Mutating a minibinder against Peptidase E

A phenylalanine in a loop of Peptidase E from Pseudomonas palleroniana lies against two helices of a 67-residue minibinder, while a strand of the binder pairs with strands of the target. All structures and binding effects here are computed, and none is measured.

Target: MVASSGKTHPNILYISTANGDDRVKIRDFTAKYESAGCTVSNLTVFIPPFPDAGHVSSLFEQADIIYVAGGNTRAMLAVWREFGVTALLKNAWENGKILSGVSAGAICWFDYGHSDSGGRFALVDGMGLLPGALCPHFSSEAGREASFVELVQHEHIQPAYALDDGVALHFKNGKCHQVIHNSAAGLAYEMTTQAPYPIPLSHRSER

Starting binder: DALLEALDEGDRVILVFSDADDIPTDPDGRRRQRILRGLADRLREAAGAPPEERRAIVREFAARLNR

Co-folded model of the target and the binder:
Amino acid sequence: MVASSGKTHPNILYISTANGDDRVKIRDFTAKYESAGCTVSNLTVFIPPFPDAGHVSSLFEQADIIYVAGGNTRAMLAVWREFGVTALLKNAWENGKILSGVSAGAICWFDYGHSDSGGRFALVDGMGLLPGALCPHFSSEAGREASFVELVQHEHIQPAYALDDGVALHFKNGKCHQVIHNSAAGLAYEMTTQAPYPIPLSHRSER
Amino acid sequence: DALLEALDEGDRVILVFSDADDIPTDPDGRRRQRILRGLADRLREAAGAPPEERRAIVREFAARLNR
């Protein structure tokens, strides 16, 4: 993440909406990346004083990297609509800022994301910056793998990506560029029109 | 045209992660997720309401999150 910005001291904007602006998570994220030489700002929408448009716009202008926390995907996207965050994120993407996120913050970039934020496994409409769907926690949550595979096949949603915990995908210009394993045994998978079942990406085939 | 194409598309990077630490294991984290699920439902039900009304819903749930 930090190395991808091309700066020695990048400005990271942490967006904590999905976890309800959890102050502990904000503190821990800030400490971690400041210790790595970054400047960290945080967009909060639940902590008074509530943000005004000028302040929010300034946060996005200053950011080199935008990091979206995990949590409740449906709530995050709904609140973002109310504060114009979705439009700002799309603009940041078009201006070459690095977008990033975990779980809810990972799936929000796609056409669809696999989420239990509504109380059961379902596909949630994302922002549509990346084609297809993403499913996090693929092997670690009971029933998630089967649910995601079935939904992708039934709805004909390809490409579809699945990530085990400890795995990241690097998308460059809308295309999956690299799989990053953070020392875990987990894998990333792809489902395509020609191979509509999970195929490991660590030896990715461009079938 | 190649220069223009590079400016239009640029190197647009998105990094997506999956991490077990994102799932709340403590009572406060689980409480926040329950409150957020309620907020999502309330905003969906209020989709046709004026923006001021929807933002008031957000402020109501913010107070619960900050308790």

That phenylalanine is the target's F46. Mutations always name binder residues, and each round is compared with the best design so far.

1. Q: The binder's loop residue D22 hydrogen-bonds to target G70 and S103, and its helical L36 nestles against target N19, G20, F46, N72 and A75. With D22P/L36V, is predicted binding tightened or loosened? A: Loosened, by the look of it. P22 makes no lasting contact and V36 keeps only N72. Either loss could be responsible.

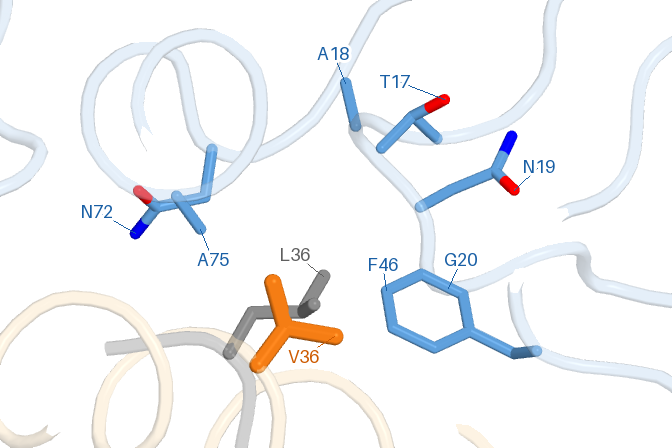
L36V near target G20, F46 and N72, with the old side chain gray, the new one orange and target residues blue. Only one of the repeated predictions is pictured each time, with dashes for its possible hydrogen bonds; the description keeps to bonds found in a majority of the models.

2. Q: Just before the binder's strand, V13 touches target I98; within it, F17 touches target G101, V102 and A168. With V13G/F17M, would the modelled complex be more or less stable? A: More stable, and both mutations are kept. Backbone pairing survives, G13 gives up I98, and M17 adds target Y67. Flexible methionine may fit better, but the credit cannot be divided.

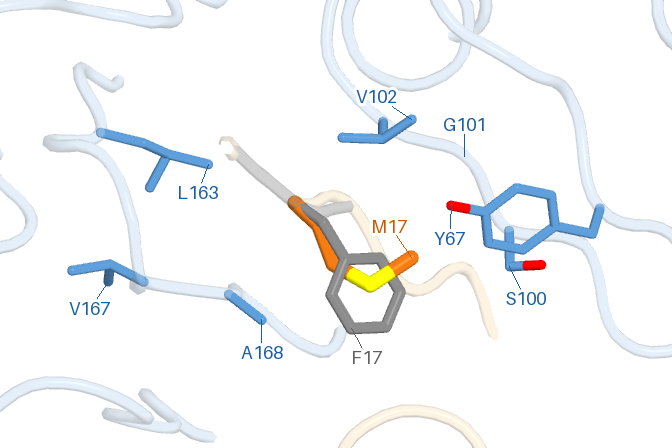
F17M beside target Y67, V102 and A168.

3. Q: L7, in the binder's first helix, rests on target I65 and I98. Does L7I make the predicted association less stable? A: No, it becomes more stable, and I7 is carried forward. It touches only I65, so the contacts do not explain the gain.

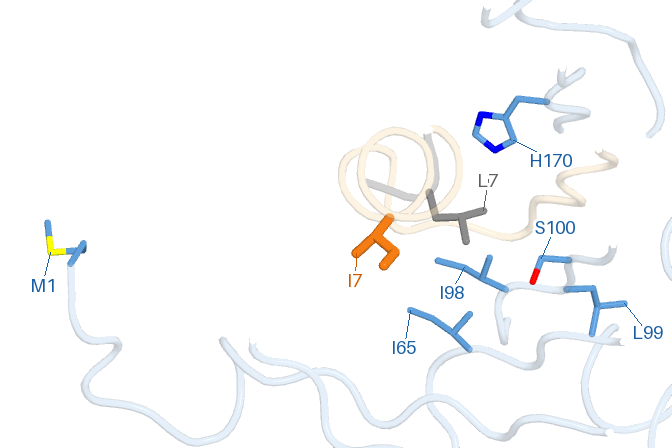
L7I beside target I65 and I98.

4. Q: L39, in the binder's second helix, touches target F46 and V79; A62, in the third, touches target F46 and F50. Is L39D/A62I expected to bind more tightly or more loosely? A: Far more loosely, with no reliable bound arrangement. A charge on this greasy patch, crowding by isoleucine, or both may be to blame.

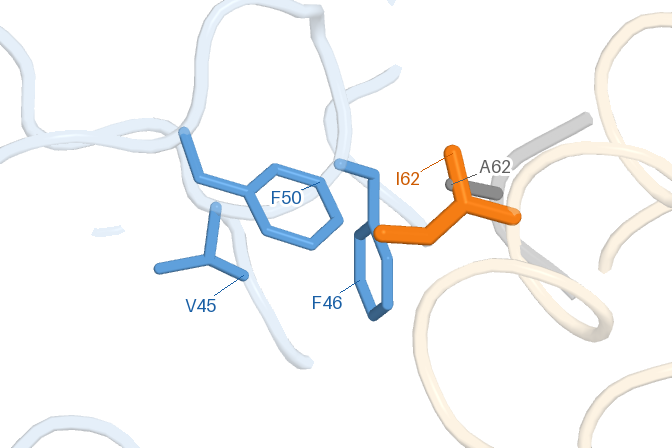
A62I laid onto the earlier design's pose, near target F46 and F50.

5. Q: Binder L36 sits among target G20, F46, N72 and A75. Is L36D predicted to strengthen or weaken binding? A: Predicted to weaken it greatly, and no trustworthy pose emerges. Aspartate probably pays heavily for shedding water where leucine supplies nonpolar contact.

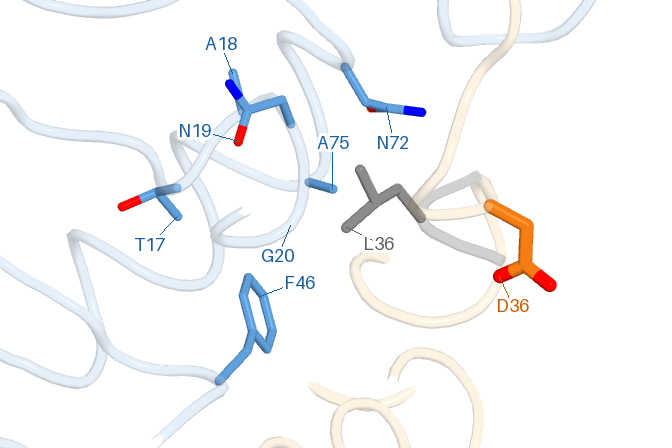
L36D among target G20, F46, N72 and A75.

6. Q: The binder's loop residue D11 grazes target G96 and K172. With D11E, is predicted binding tightened or loosened? A: Seemingly neither, so D11 stays. E11 merely brushes target N173, suggesting that either acid serves at this edge.

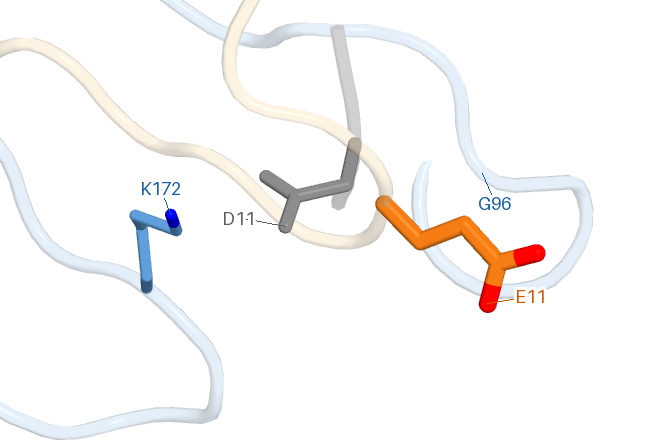
D11E near target G96 and K172.

7. Q: L4, in the binder's first helix, leans on target Y33, and D19, just past the strand, skims target V102, D165 and their neighbors. With L4A/D19E, would the modelled complex be more or less stable? A: Much less stable. A4 loses Y33, while E19 presses on V102. Lost hydrophobic contact and a poorly fitting longer acid are both plausible causes.

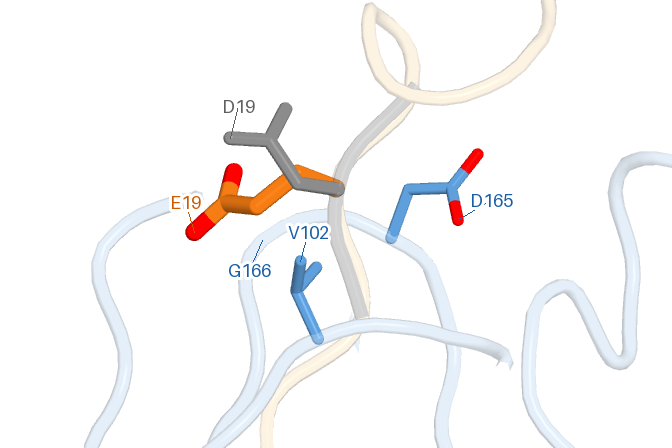
D19E near target V102, D165 and G166.

8. Q: A40, in the binder's second helix, meets target R74 and A75. Does A40M make the predicted association less stable? A: Yes, less stable. M40 also reaches target S117, but binder L43 loses target V79. The added bulk may nudge the helix out of its seat.

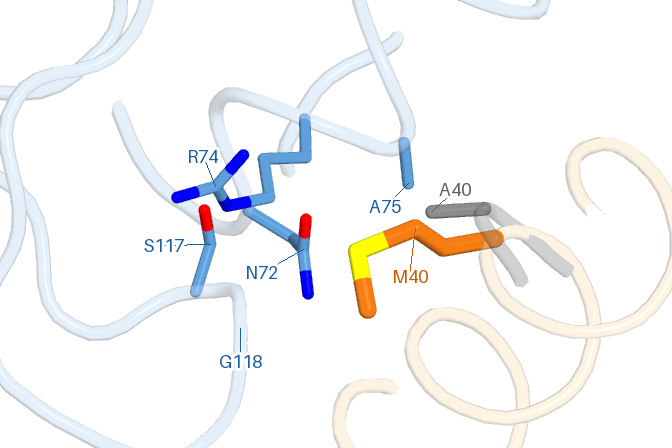
A40M near target R74, A75 and S117.

9. Q: Binder D19 lightly touches target V102, D165 and G166. Is D19Q expected to bind more tightly or more loosely? A: More loosely. Like E19, Q19 lies against V102. Both lengthen the side chain, so length may matter here whatever the charge.

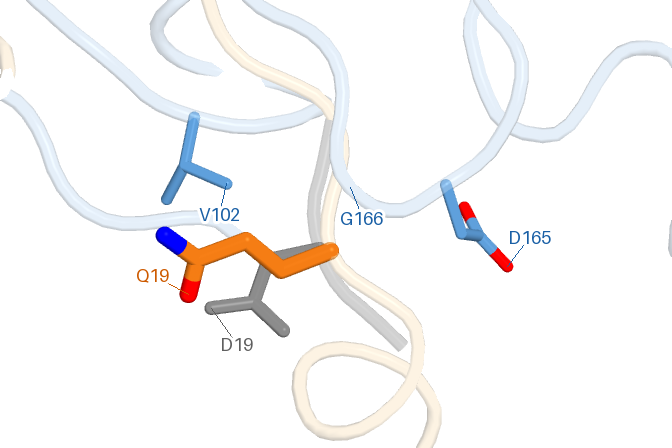
D19Q near target V102, D165 and G166.

10. Q: R32, in the binder's second helix, hydrogen-bonds to the target's G20 backbone and lies against the target's D22. Is R32E predicted to strengthen or weaken binding? A: Predicted to weaken it. The hydrogen bond disappears, and E32 places a negative charge beside that aspartate, which likely repels it.

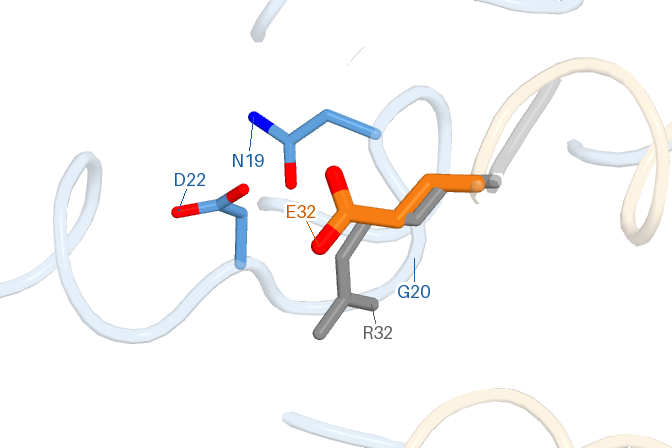
R32E near target G20 and D22.

11. Q: Binder M17 touches target Y67, V102 and A168, and binder L36 touches target F46 and the surrounding pocket. With M17F/L36Q, is predicted binding tightened or loosened? A: Greatly loosened, by the look of it. F17 keeps methionine's partners, while Q36 hydrogen-bonds to the backbone of target T17 and A18 but loses F46. Polar bonds may be a poor trade for leucine's fit, though F17 could share the blame.

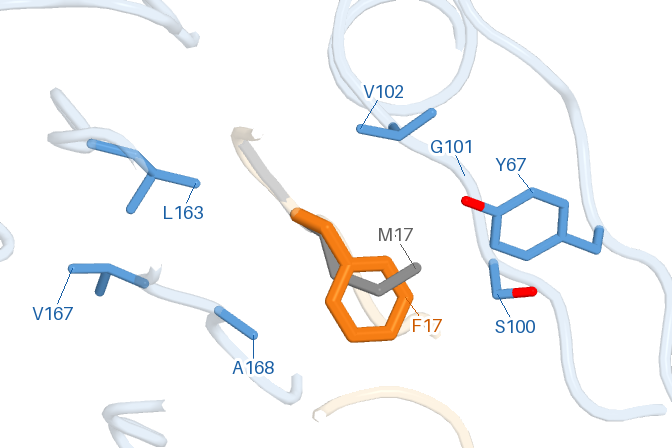
M17F beside target Y67, V102 and A168.

12. Q: Binder L36 fits between target N19, G20, F46, N72 and A75. With L36F, would the modelled complex be more or less stable? A: Much less stable. F36 keeps those partners and adds target A18, but binder R32 and Q33 lose their packing against target D22 and G71. The ring probably displaces the helix. With smaller and polar replacements also in losing variants, this pocket seems to demand both leucine's size and its greasiness.

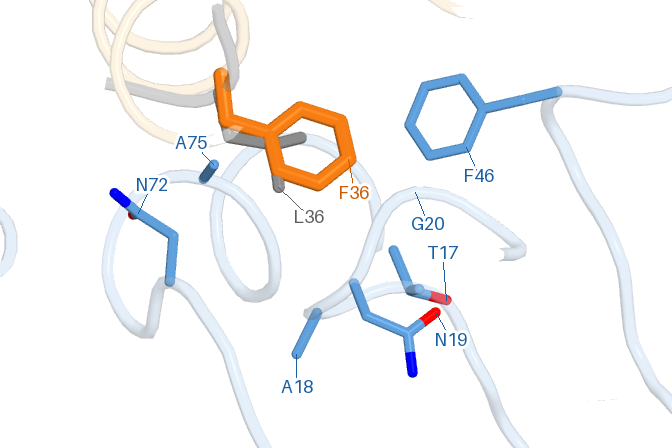
L36F among target A18, G20, F46 and A75.

13. Q: R12, in the loop before the binder's strand, lies on target W93 and hydrogen-bonds to the target's E94 backbone. Does R12G make the predicted association less stable? A: No, it becomes far more stable, and G12 is kept. Its backbone bonds to target H170, while binder L4 gains target A36 and binder I7 gains target I12. Glycine's freedom may let the loop turn so that the first helix settles closer.

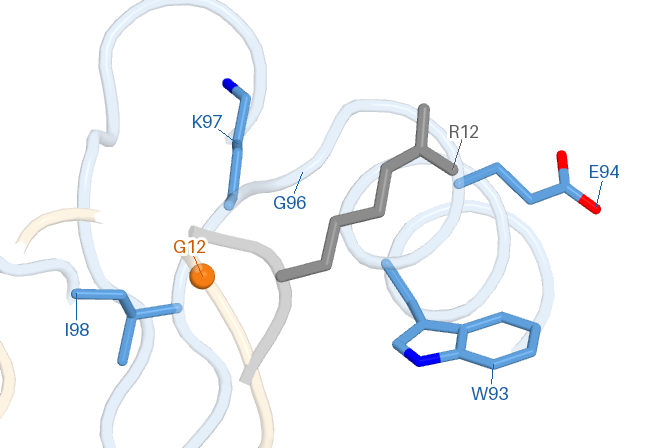
R12G near target W93 and E94.

14. Q: D8, in the binder's first helix, has no lasting target contact, and its loop residue A20 touches target D165. Is D8L/A20P expected to bind more tightly or more loosely? A: Neither; it binds about as well and is set aside. L8 reaches target M1 and P20 retains D165, to no evident net benefit.

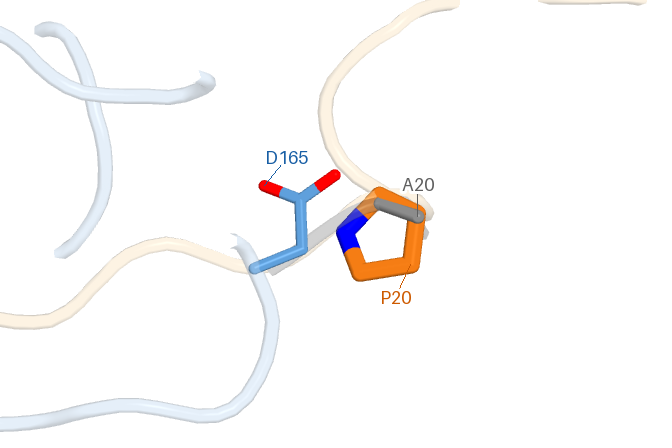
A20P beside target D165.

15. Q: V16, in the binder's strand, contacts target A106, F110, L134, L169 and F171, and its loop residue A47 grazes target R81. Is V16A/A47R predicted to strengthen or weaken binding? A: Neither; predicted binding stays about the same, and the pair is dropped. A16 packs only against A106 but still pairs with the L169 backbone. R47 brings a like charge near R81 without apparent net cost.

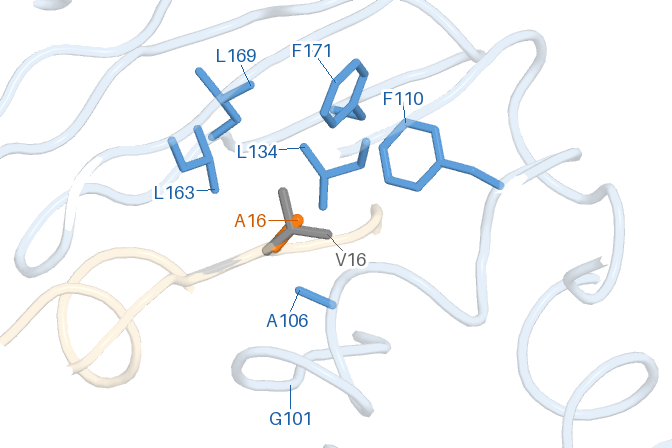
V16A among target A106, F110, L134 and F171.

16. Q: Binder V16 points into the hydrophobic cluster around target F110 and F171. With V16A alone, is predicted binding tightened or loosened? A: Seemingly neither, so V16 stays. Most side-chain contact again vanishes while the bond to target L169 persists, suggesting that the backbone matters more here.

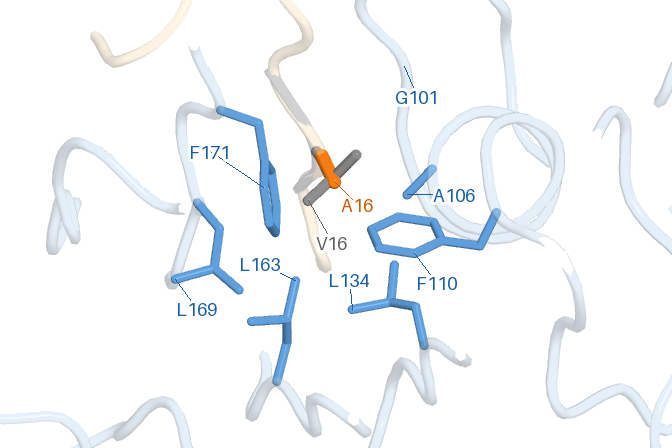
V16A among target A106, L169 and F171.

17. Q: Binder A20 rests against target D165. With A20P alone, would the modelled complex be more or less stable? A: About equally stable, so A20 stays. P20 keeps the contact, and the loop apparently tolerates proline's rigidity without profiting from it.

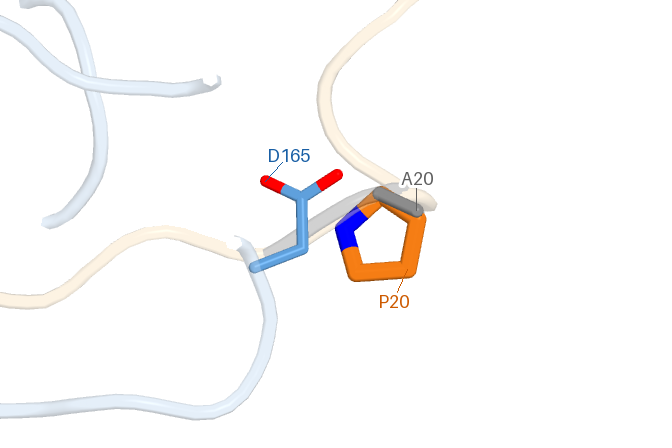
A20P beside target D165.

18. Q: E9, in the binder's first helix, forms a salt bridge with target K172 and a hydrogen bond with target H177; binder V16 fills the target's hydrophobic cluster. Does E9D/V16A make the predicted association less stable? A: No, stability is about the same, and neither mutation is kept. D9 holds K172 but loses H177, and A16 behaves as before, so the H177 bond seems dispensable.

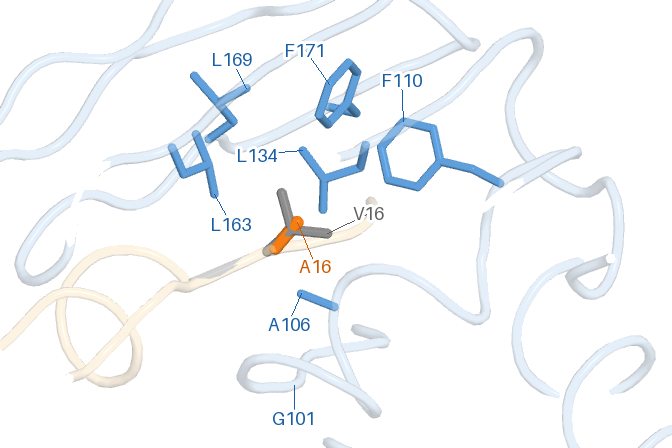
V16A among target A106, F110 and L169.

The best design overall comes from round 13 and carries L7I/R12G/V13G/F17M. It is predicted to bind far better than the start, with a confidently modelled interface.

Final binder: DALLEAIDEGDGGILVMSDADDIPTDPDGRRRQRILRGLADRLREAAGAPPEERRAIVREFAARLNR

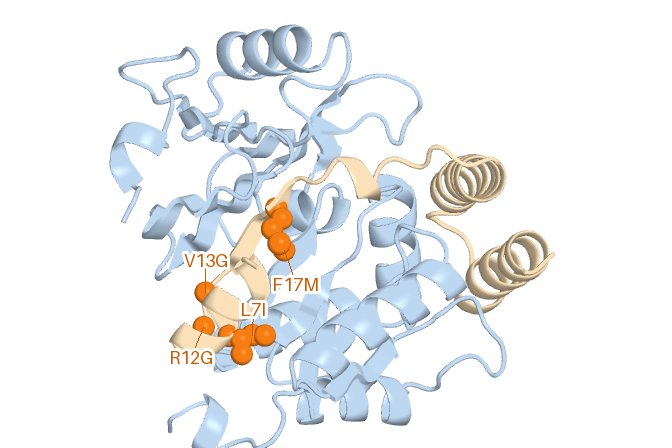
The final complex, with the target pale blue, the binder pale orange and side chains that differ from the start as orange spheres.

What does this target want? The predictions favor a binder strand whose backbone pairs with target L99, G101, S103, L169 and F171, entered through a flexible loop with glycine at binder position 12. G13 and M17 are favored as a pair. Binder I14 and S18 supply hydrophobic and polar contacts respectively, though neither is varied. The first helix presents nonpolar L3, L4 and I7 to the surface around target Y33 and I65.

Around target F46, the predictions favor closely fitted nonpolar side chains: leucine at binder position 36 above all, supported by L39, V58, A62 and L65. They also favor a small residue at binder position 40, arginine at 32 facing the target's D22, and short aspartate at 19. Binder positions 11, 16 and 20 tolerate the substitutions tried. The changes to avoid are charge or extra bulk around F46, an acid facing the target's D22, and longer side chains at binder position 19.